# Sequence changes in a minibinder against a cupin domain-containing protein

Target, a cupin domain-containing protein: MPEITAIDDLTETPHAEVFTQREPRAVRLELDAGDEVPPHTHPGANVVLHLLDGRLDLSLDGETYELAPGDVARFSGEREISPQAVEASTALVVFAPAE

Starting minibinder: SNYTEEEVEEKANKVVNEVKKEYREGKMSAKKLARKVIMIFEGIEFYREDMSDDEVYYYEYQIEQLEKFLEEIKEENQ

The two are predicted to dock like this:
């Protein structure tokens, strides 16, 4: 049976596990305006980030990319990521094993 | 690990000192500083199993130093 999660029903912030199963791992990122997740990596993974609402500056190895709602970014988890919310933002982050 | 505690602390202190500087220059409030500490702590707790011991220590050291700084601010402001 599939796991089906209503993203809006999750209560944990800034990070919430979307599913109990960790393959694929999915995380809801919920940030207040001005919040910054400190630079970090996800070794061994590729990352897909879908901005659902708000406005996010995504730093990858110190280089910043602006995201608007509906944008999807894909990057290597070996890069140092730091999301910064320009506005209150909701994103879905999915991790896939890298080869 | 390939890093000593002293080497990790040196790297972390660069971040801590920049945050302290921003506070002293009026560019960061005590409330925003406290939020930054919460964000670091939550990130470690959520992603701990993906982190090396050096990465964990790097952030734990920052939390410790910034919490001390917040206490100093609180004492100054009564």
């Amino acid at each position: 049976m599939p796991e089906i999660t209503a993203i809006d029903d999750l209560t944990e912030t800034p990070h919430a596990e979307v599913f109990t199963q960790r393959e694929p791992r999915a995380v809801r990122l919920e940030l207040d305006a001005g919040d910054e997740v400190p630079p970090h990596t996800h070794p061994g993974a590729n990352v897909v980030l879908h901005l659902l609402d708000g406005r996010l500056d995504l730093s990858l190895d110190g280089e910043t990319y602006e995201l608007a709602p509906g944008d999807v970014a894909r990057f290597s988890g070996e890069r140092e990521i730091s999301p910064q919310a320009v506005e209150a933002s909701t994103a879905l982050v999915v991790f896939a094993p890298a080869e | 690990s390939n890093y000593t505690e002293e080497e990790v602390e040196e790297k972390a202190n660069k971040v801590v000192n920049e945050v302290k500087k921003e506070y002293r220059e009026g560019k960061m409030s005590a409330k925003k500083l406290a939020r930054k500490v919460i964000m670091i702590f939550e990130g470690i707790e959520f992603y701990r199993e993906d982190m090396s011991d050096d990465e964990v220590y790097y952030y734990e050291y920052q939390i410790e130093q910034l919490e001390k700084f917040l206490e100093e601010i609180k004492e100054e402001n009564q």

All structures and effects described here were computed rather than measured, with each effect judged from the quality of a predicted interface.

(1) I40R, in the binder's second helix, improved predicted binding over the starting design. Both the isoleucine and the arginine lay against target P38, so the contacts did not explain the gain. Arginine may have suited the site because its aliphatic stem can cover a proline ring while its charged tip stays in water. This variant became the incumbent.

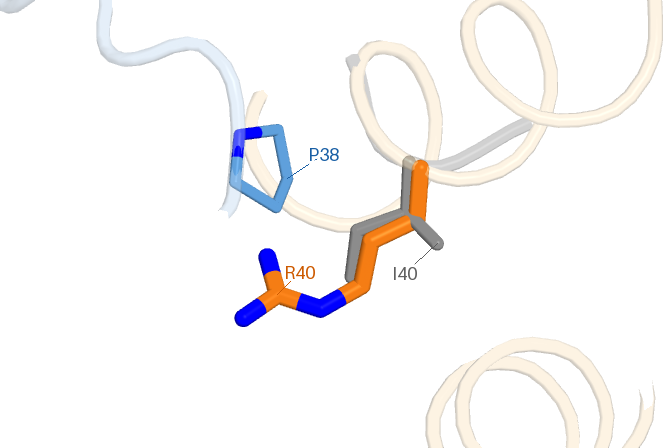
The I40R change beside target P38, with the old side chain in gray, the new one in orange and the target in blue. In every panel, a dashed line is a polar contact in that particular model; the description keeps to bonds found in a majority of the models.

(2) With G43F, one turn further along the same helix, predicted binding improved again. Glycine had made no steady contact with the target, whereas phenylalanine rested on target V37, P38 and H40. Binder D50 also gained a salt bridge to target R22. The ring probably buried a largely nonpolar patch that glycine, lacking a side chain, had left uncovered. The change was carried forward.

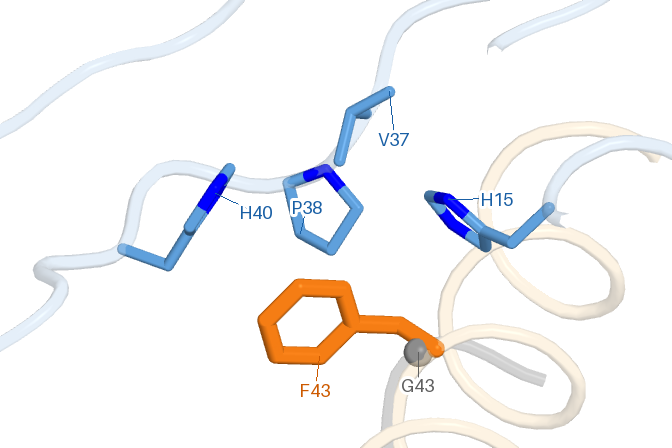
G43F with target H15, V37, P38 and H40.

(3) V19I in the first helix and E42P in the second together improved predicted binding, and both were kept. Binder position 19 had no steady target contact in either form, and the proline touched target P14 as the glutamate had. Elsewhere, binder K32 gained a hydrogen bond to the backbone of target G34, and binder K36 settled against target E36. Binder M39 lost its contact with target V37, and binder Y59 lost those with target P38 and P39. Proline may be a better nonpolar partner for target P14, but it also tends to bend helices, and neither change could be credited alone.

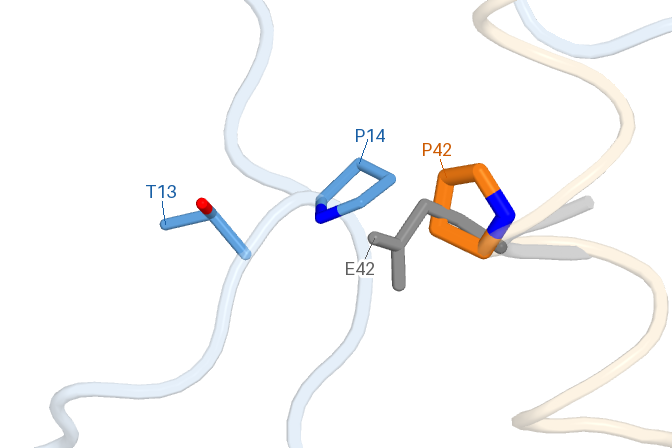
E42P with target T13 and P14.

(4) D50Q, in the second helix, greatly reduced predicted binding and was discarded. The aspartate had formed salt bridges with target R22 and R25, while glutamine made only a hydrogen bond to R25. A neutral amide cannot balance the charge of two arginines, which suggested that this site called for an acidic side chain.

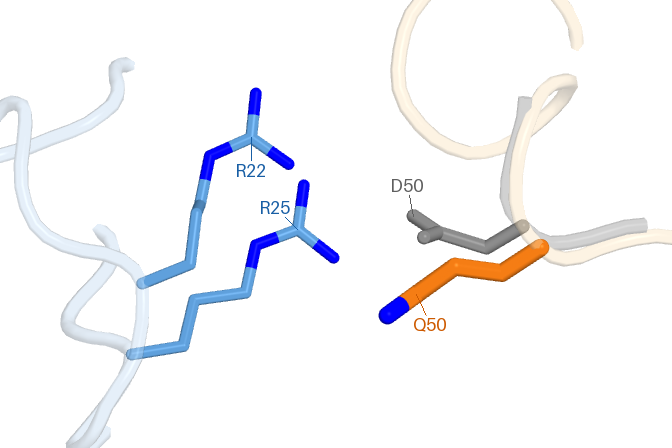
D50Q with target R22 and R25.

(5) Combining K32S and Y47V, both in the second helix, sharply reduced predicted binding. The lysine's hydrogen bond to the backbone of target G34 disappeared, as did the tyrosine's packing against target H15, R25 and H42. Neither replacement made a steady target contact, probably because both were too short. Binder F46 also lost touch with target A16, although binder Y59 recovered its hydrogen bond to the backbone of target P39. The cost could not be divided between the two changes, and neither was kept.

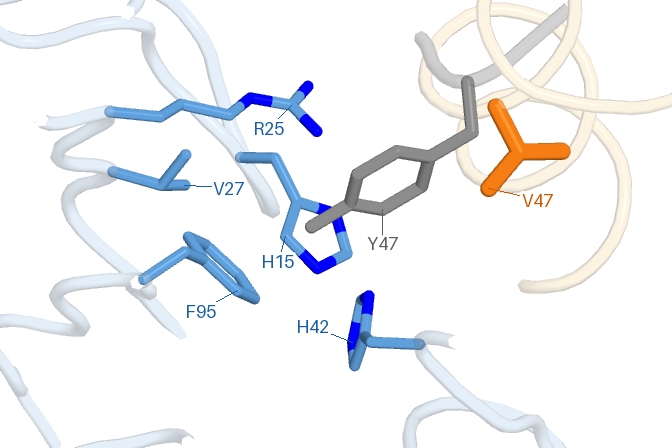
Y47V with target H15, R25, V27, H42 and F95.

(6) Predicted binding was strongly reduced by D50Y. In place of the two salt bridges, tyrosine formed a hydrogen bond with target R22 and leaned on target R25, while binder Y47 lost its own contact with that arginine. As with glutamine, neutral contacts appeared to be a poor substitute for a negative charge. The incumbent retained D50.

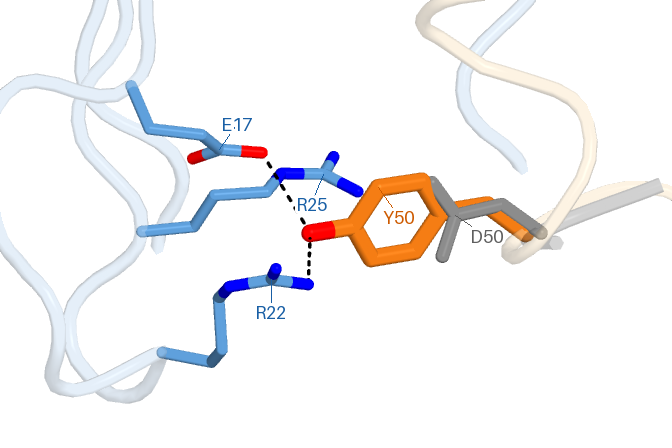
D50Y with target E17, R22 and R25.

(7) F43H caused a large reduction in predicted binding and was not adopted. Histidine touched target V37, P38 and H40 just as phenylalanine had, so lost partners were not the explanation. Its smaller, more polar ring may have been costly to bury against valine and proline without a compensating hydrogen bond.

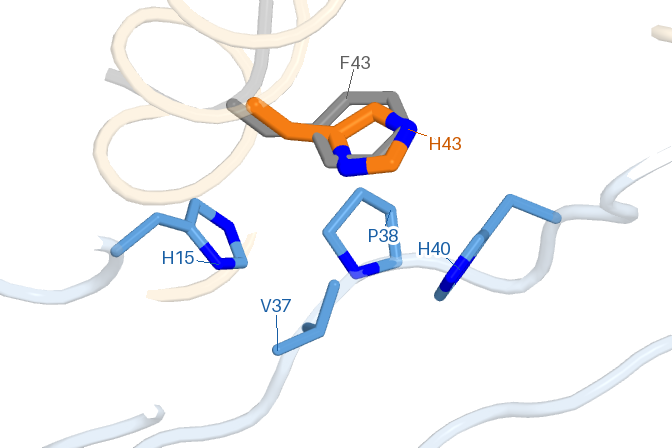
F43H with target H15, V37, P38 and H40.

(8) The second-helix pair K36H and Y47W improved predicted binding. Histidine stayed against target E36 but gave up the lysine's salt bridge to it. Tryptophan preserved the tyrosine's contacts with target H15, R25 and H42 and also reached target F95. The broader indole ring plausibly filled this partly aromatic site more fully, although its contribution was not isolated. Both changes entered the incumbent.

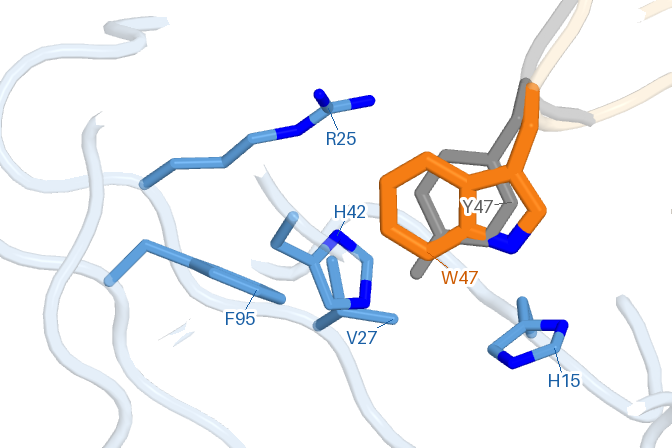
Y47W with target H15, R25, V27, H42 and F95.

(9) When F46R and E49K were introduced in the second helix, predicted binding was greatly reduced. The phenylalanine had covered target H15, A16, E17 and V27. Arginine still touched H15 and E17 and formed a salt bridge with the latter, but it lost the nonpolar A16 and V27 and brought a positive charge close to target R25. Binder E49 had only grazed target R22, and the lysine made no steady contact. Binder W47 picked up target V27. Lost packing and charge repulsion probably outweighed these gains, and the pair was dropped.

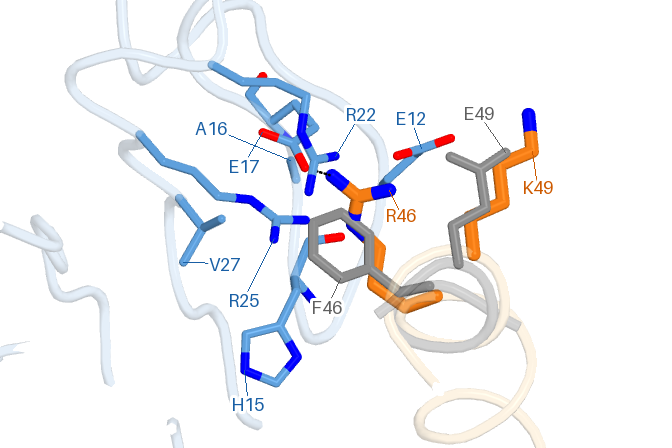
F46R and E49K with target E12, H15, A16, E17, R22, R25 and V27.

(10) Y59L, in the third helix, reduced predicted binding. In the incumbent, the tyrosine lay on target P38 and formed a hydrogen bond with the backbone of target P39. Leucine kept the packing but had no hydroxyl to make that bond, a likely reason for the decline. A new contact between binder F43 and target H15 did not make up the difference, so the tyrosine stayed.

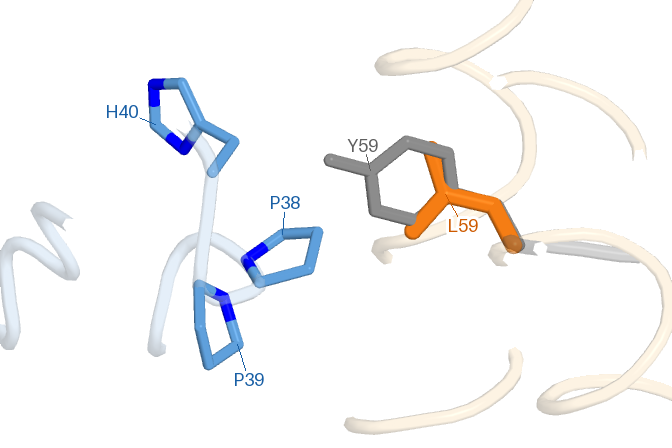
Y59L with target P38, P39 and H40.

(11) A reduction in predicted binding also followed F46I. Of the phenylalanine's partners, target H15, A16, E17 and V27, isoleucine kept only H15, while its backbone formed a hydrogen bond with target R25. Elsewhere, binder R35 gained a salt bridge to target D32 and binder M39 met target L31 and E36, whereas binder V15 and H36 lost their target contacts. A short, branched side chain apparently could not span the surface that the flat ring had covered. The change was set aside.

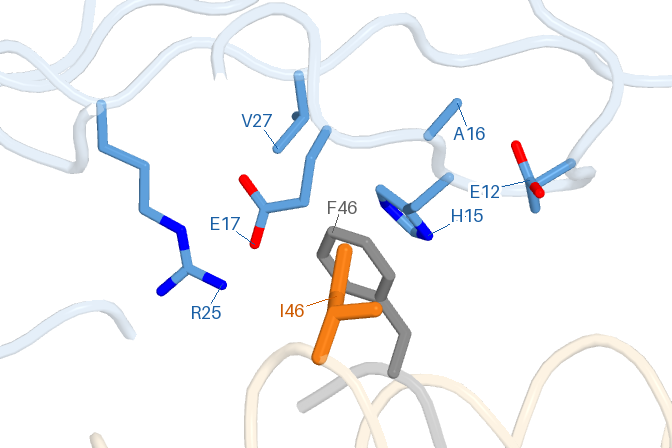
F46I with target E12, H15, A16, E17, R25 and V27.

(12) V15A, in the first helix, left predicted binding essentially unchanged. Valine had touched target P39, and alanine made no steady contact, which suggested that this small nonpolar interaction contributed little. The incumbent kept its valine.

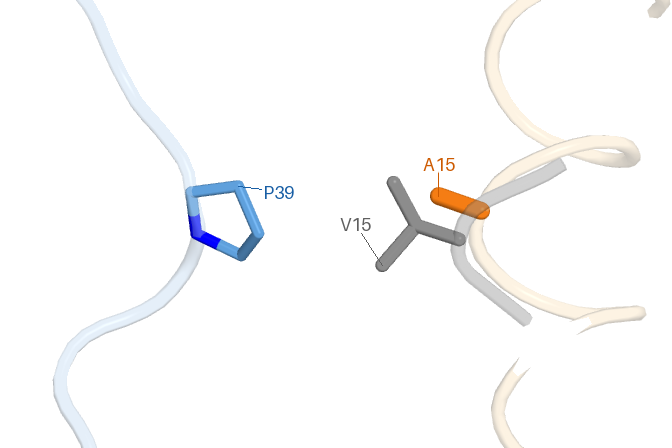
V15A with target P39.

(13) F43E reduced predicted binding and was not carried forward. Glutamate remained against target V37 and P38, lost target H40, and gained both packing and a hydrogen bond with target H15. Binder Y58 also formed a hydrogen bond with the backbone of target P39. A carboxylate probably suited the nonpolar patch poorly, though the new hydrogen bonds may explain why it cost less than histidine had.

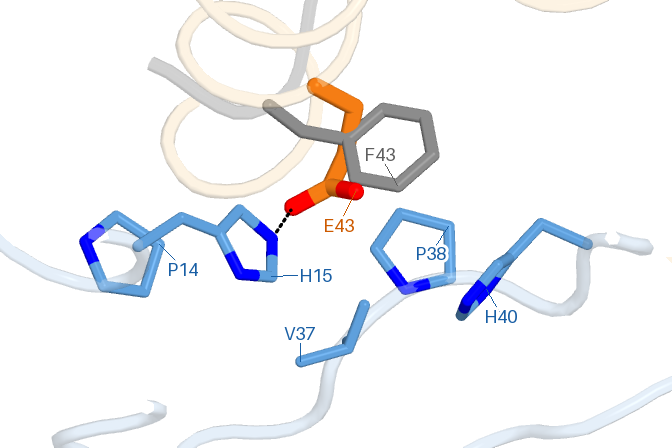
F43E with target P14, H15, V37, P38 and H40.

(14) In the variant carrying F43Y and E49Q, predicted binding was sharply reduced. Tyrosine kept the contacts with target V37, P38 and H40 and added target H15, while glutamine, like the glutamate before it, only brushed target R22. The contacts did not account for so large a loss. Burial of the tyrosine hydroxyl was one possible cause, and removal of a negative charge near the target's arginines was another. Neither change was retained.

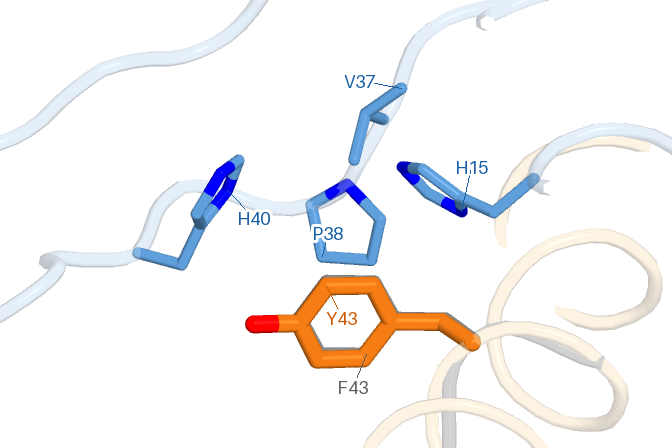
F43Y with target H15, V37, P38 and H40.

(15) Predicted binding stayed about the same with E49H, and the incumbent stood. The glutamate's marginal contact with target R22 was lost, and histidine found no steady partner. A negative charge therefore seemed dispensable at binder position 49, unlike at position 50. This pointed to F46R and F43Y as the likelier causes of the losses in variants 9 and 14, although lysine and glutamine at position 49 were not tested alone.

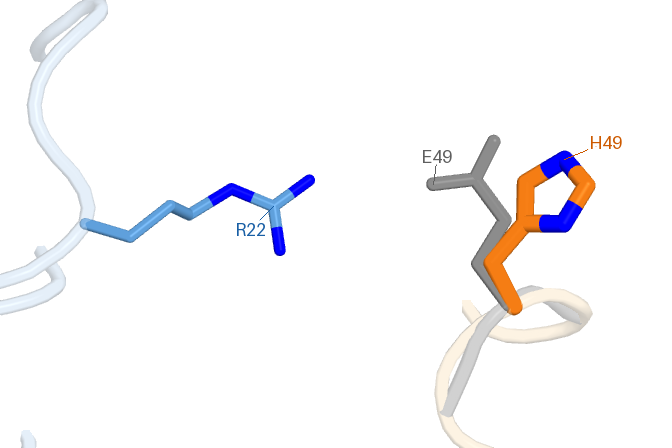
E49H with target R22.

(16) F43L together with Y59F reduced predicted binding. Leucine touched target P38 and H40 but no longer V37. The new phenylalanine at binder position 59 lay against target P39 and H40 instead of P38 and lacked the tyrosine's hydrogen bond to the target backbone. Binder W47 gained contact with target V27, and binder V15 lost target P39. Less complete packing, the missing hydroxyl or both could have been responsible, and the pair was discarded.

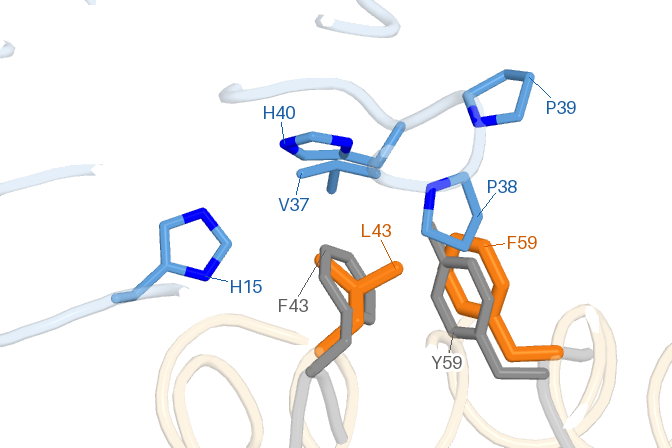
F43L and Y59F with target H15, V37, P38, P39 and H40.

The best design was variant 8, which carried V19I, K36H, I40R, E42P, G43F and Y47W. Its predicted binding was greatly improved over the start, and its interface was modelled with confidence.

Final sequence: SNYTEEEVEEKANKVVNEIKKEYREGKMSAKKLARHVIMRFPFIEFWREDMSDDEVYYYEYQIEQLEKFLEEIKEENQ

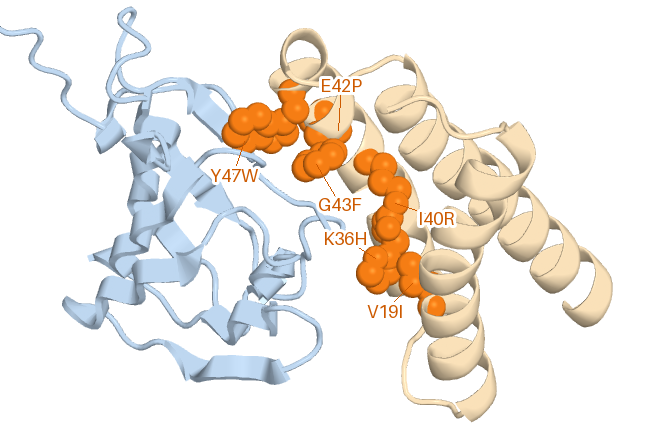
The whole final complex, with the target in pale blue, the binder in pale orange and the side chains that differ from the start as orange spheres.

Overall, the predictions favored a binder whose second helix presented three aromatic rings and an acid. Phenylalanine at position 43 covered target V37, P38 and H40, and phenylalanine at 46 spanned target H15, A16, E17 and V27. A large ring at 47, tryptophan in the best design, met target H15, R25, H42 and F95, while aspartate at 50 paired with target R25, near R22. Arginine was preferred to isoleucine at binder position 40, and the third helix was best served by a tyrosine at 59, able to hydrogen-bond to the backbone of target P39. Binder positions 15 and 49 tolerated the single changes tried.

The predictions disfavored glycine or polar side chains at binder position 43, non-aromatic ones at 46, neutral ones at 50 and loss of the tyrosine at 59. Shortening the side chains at binder positions 32 and 47 together was also costly.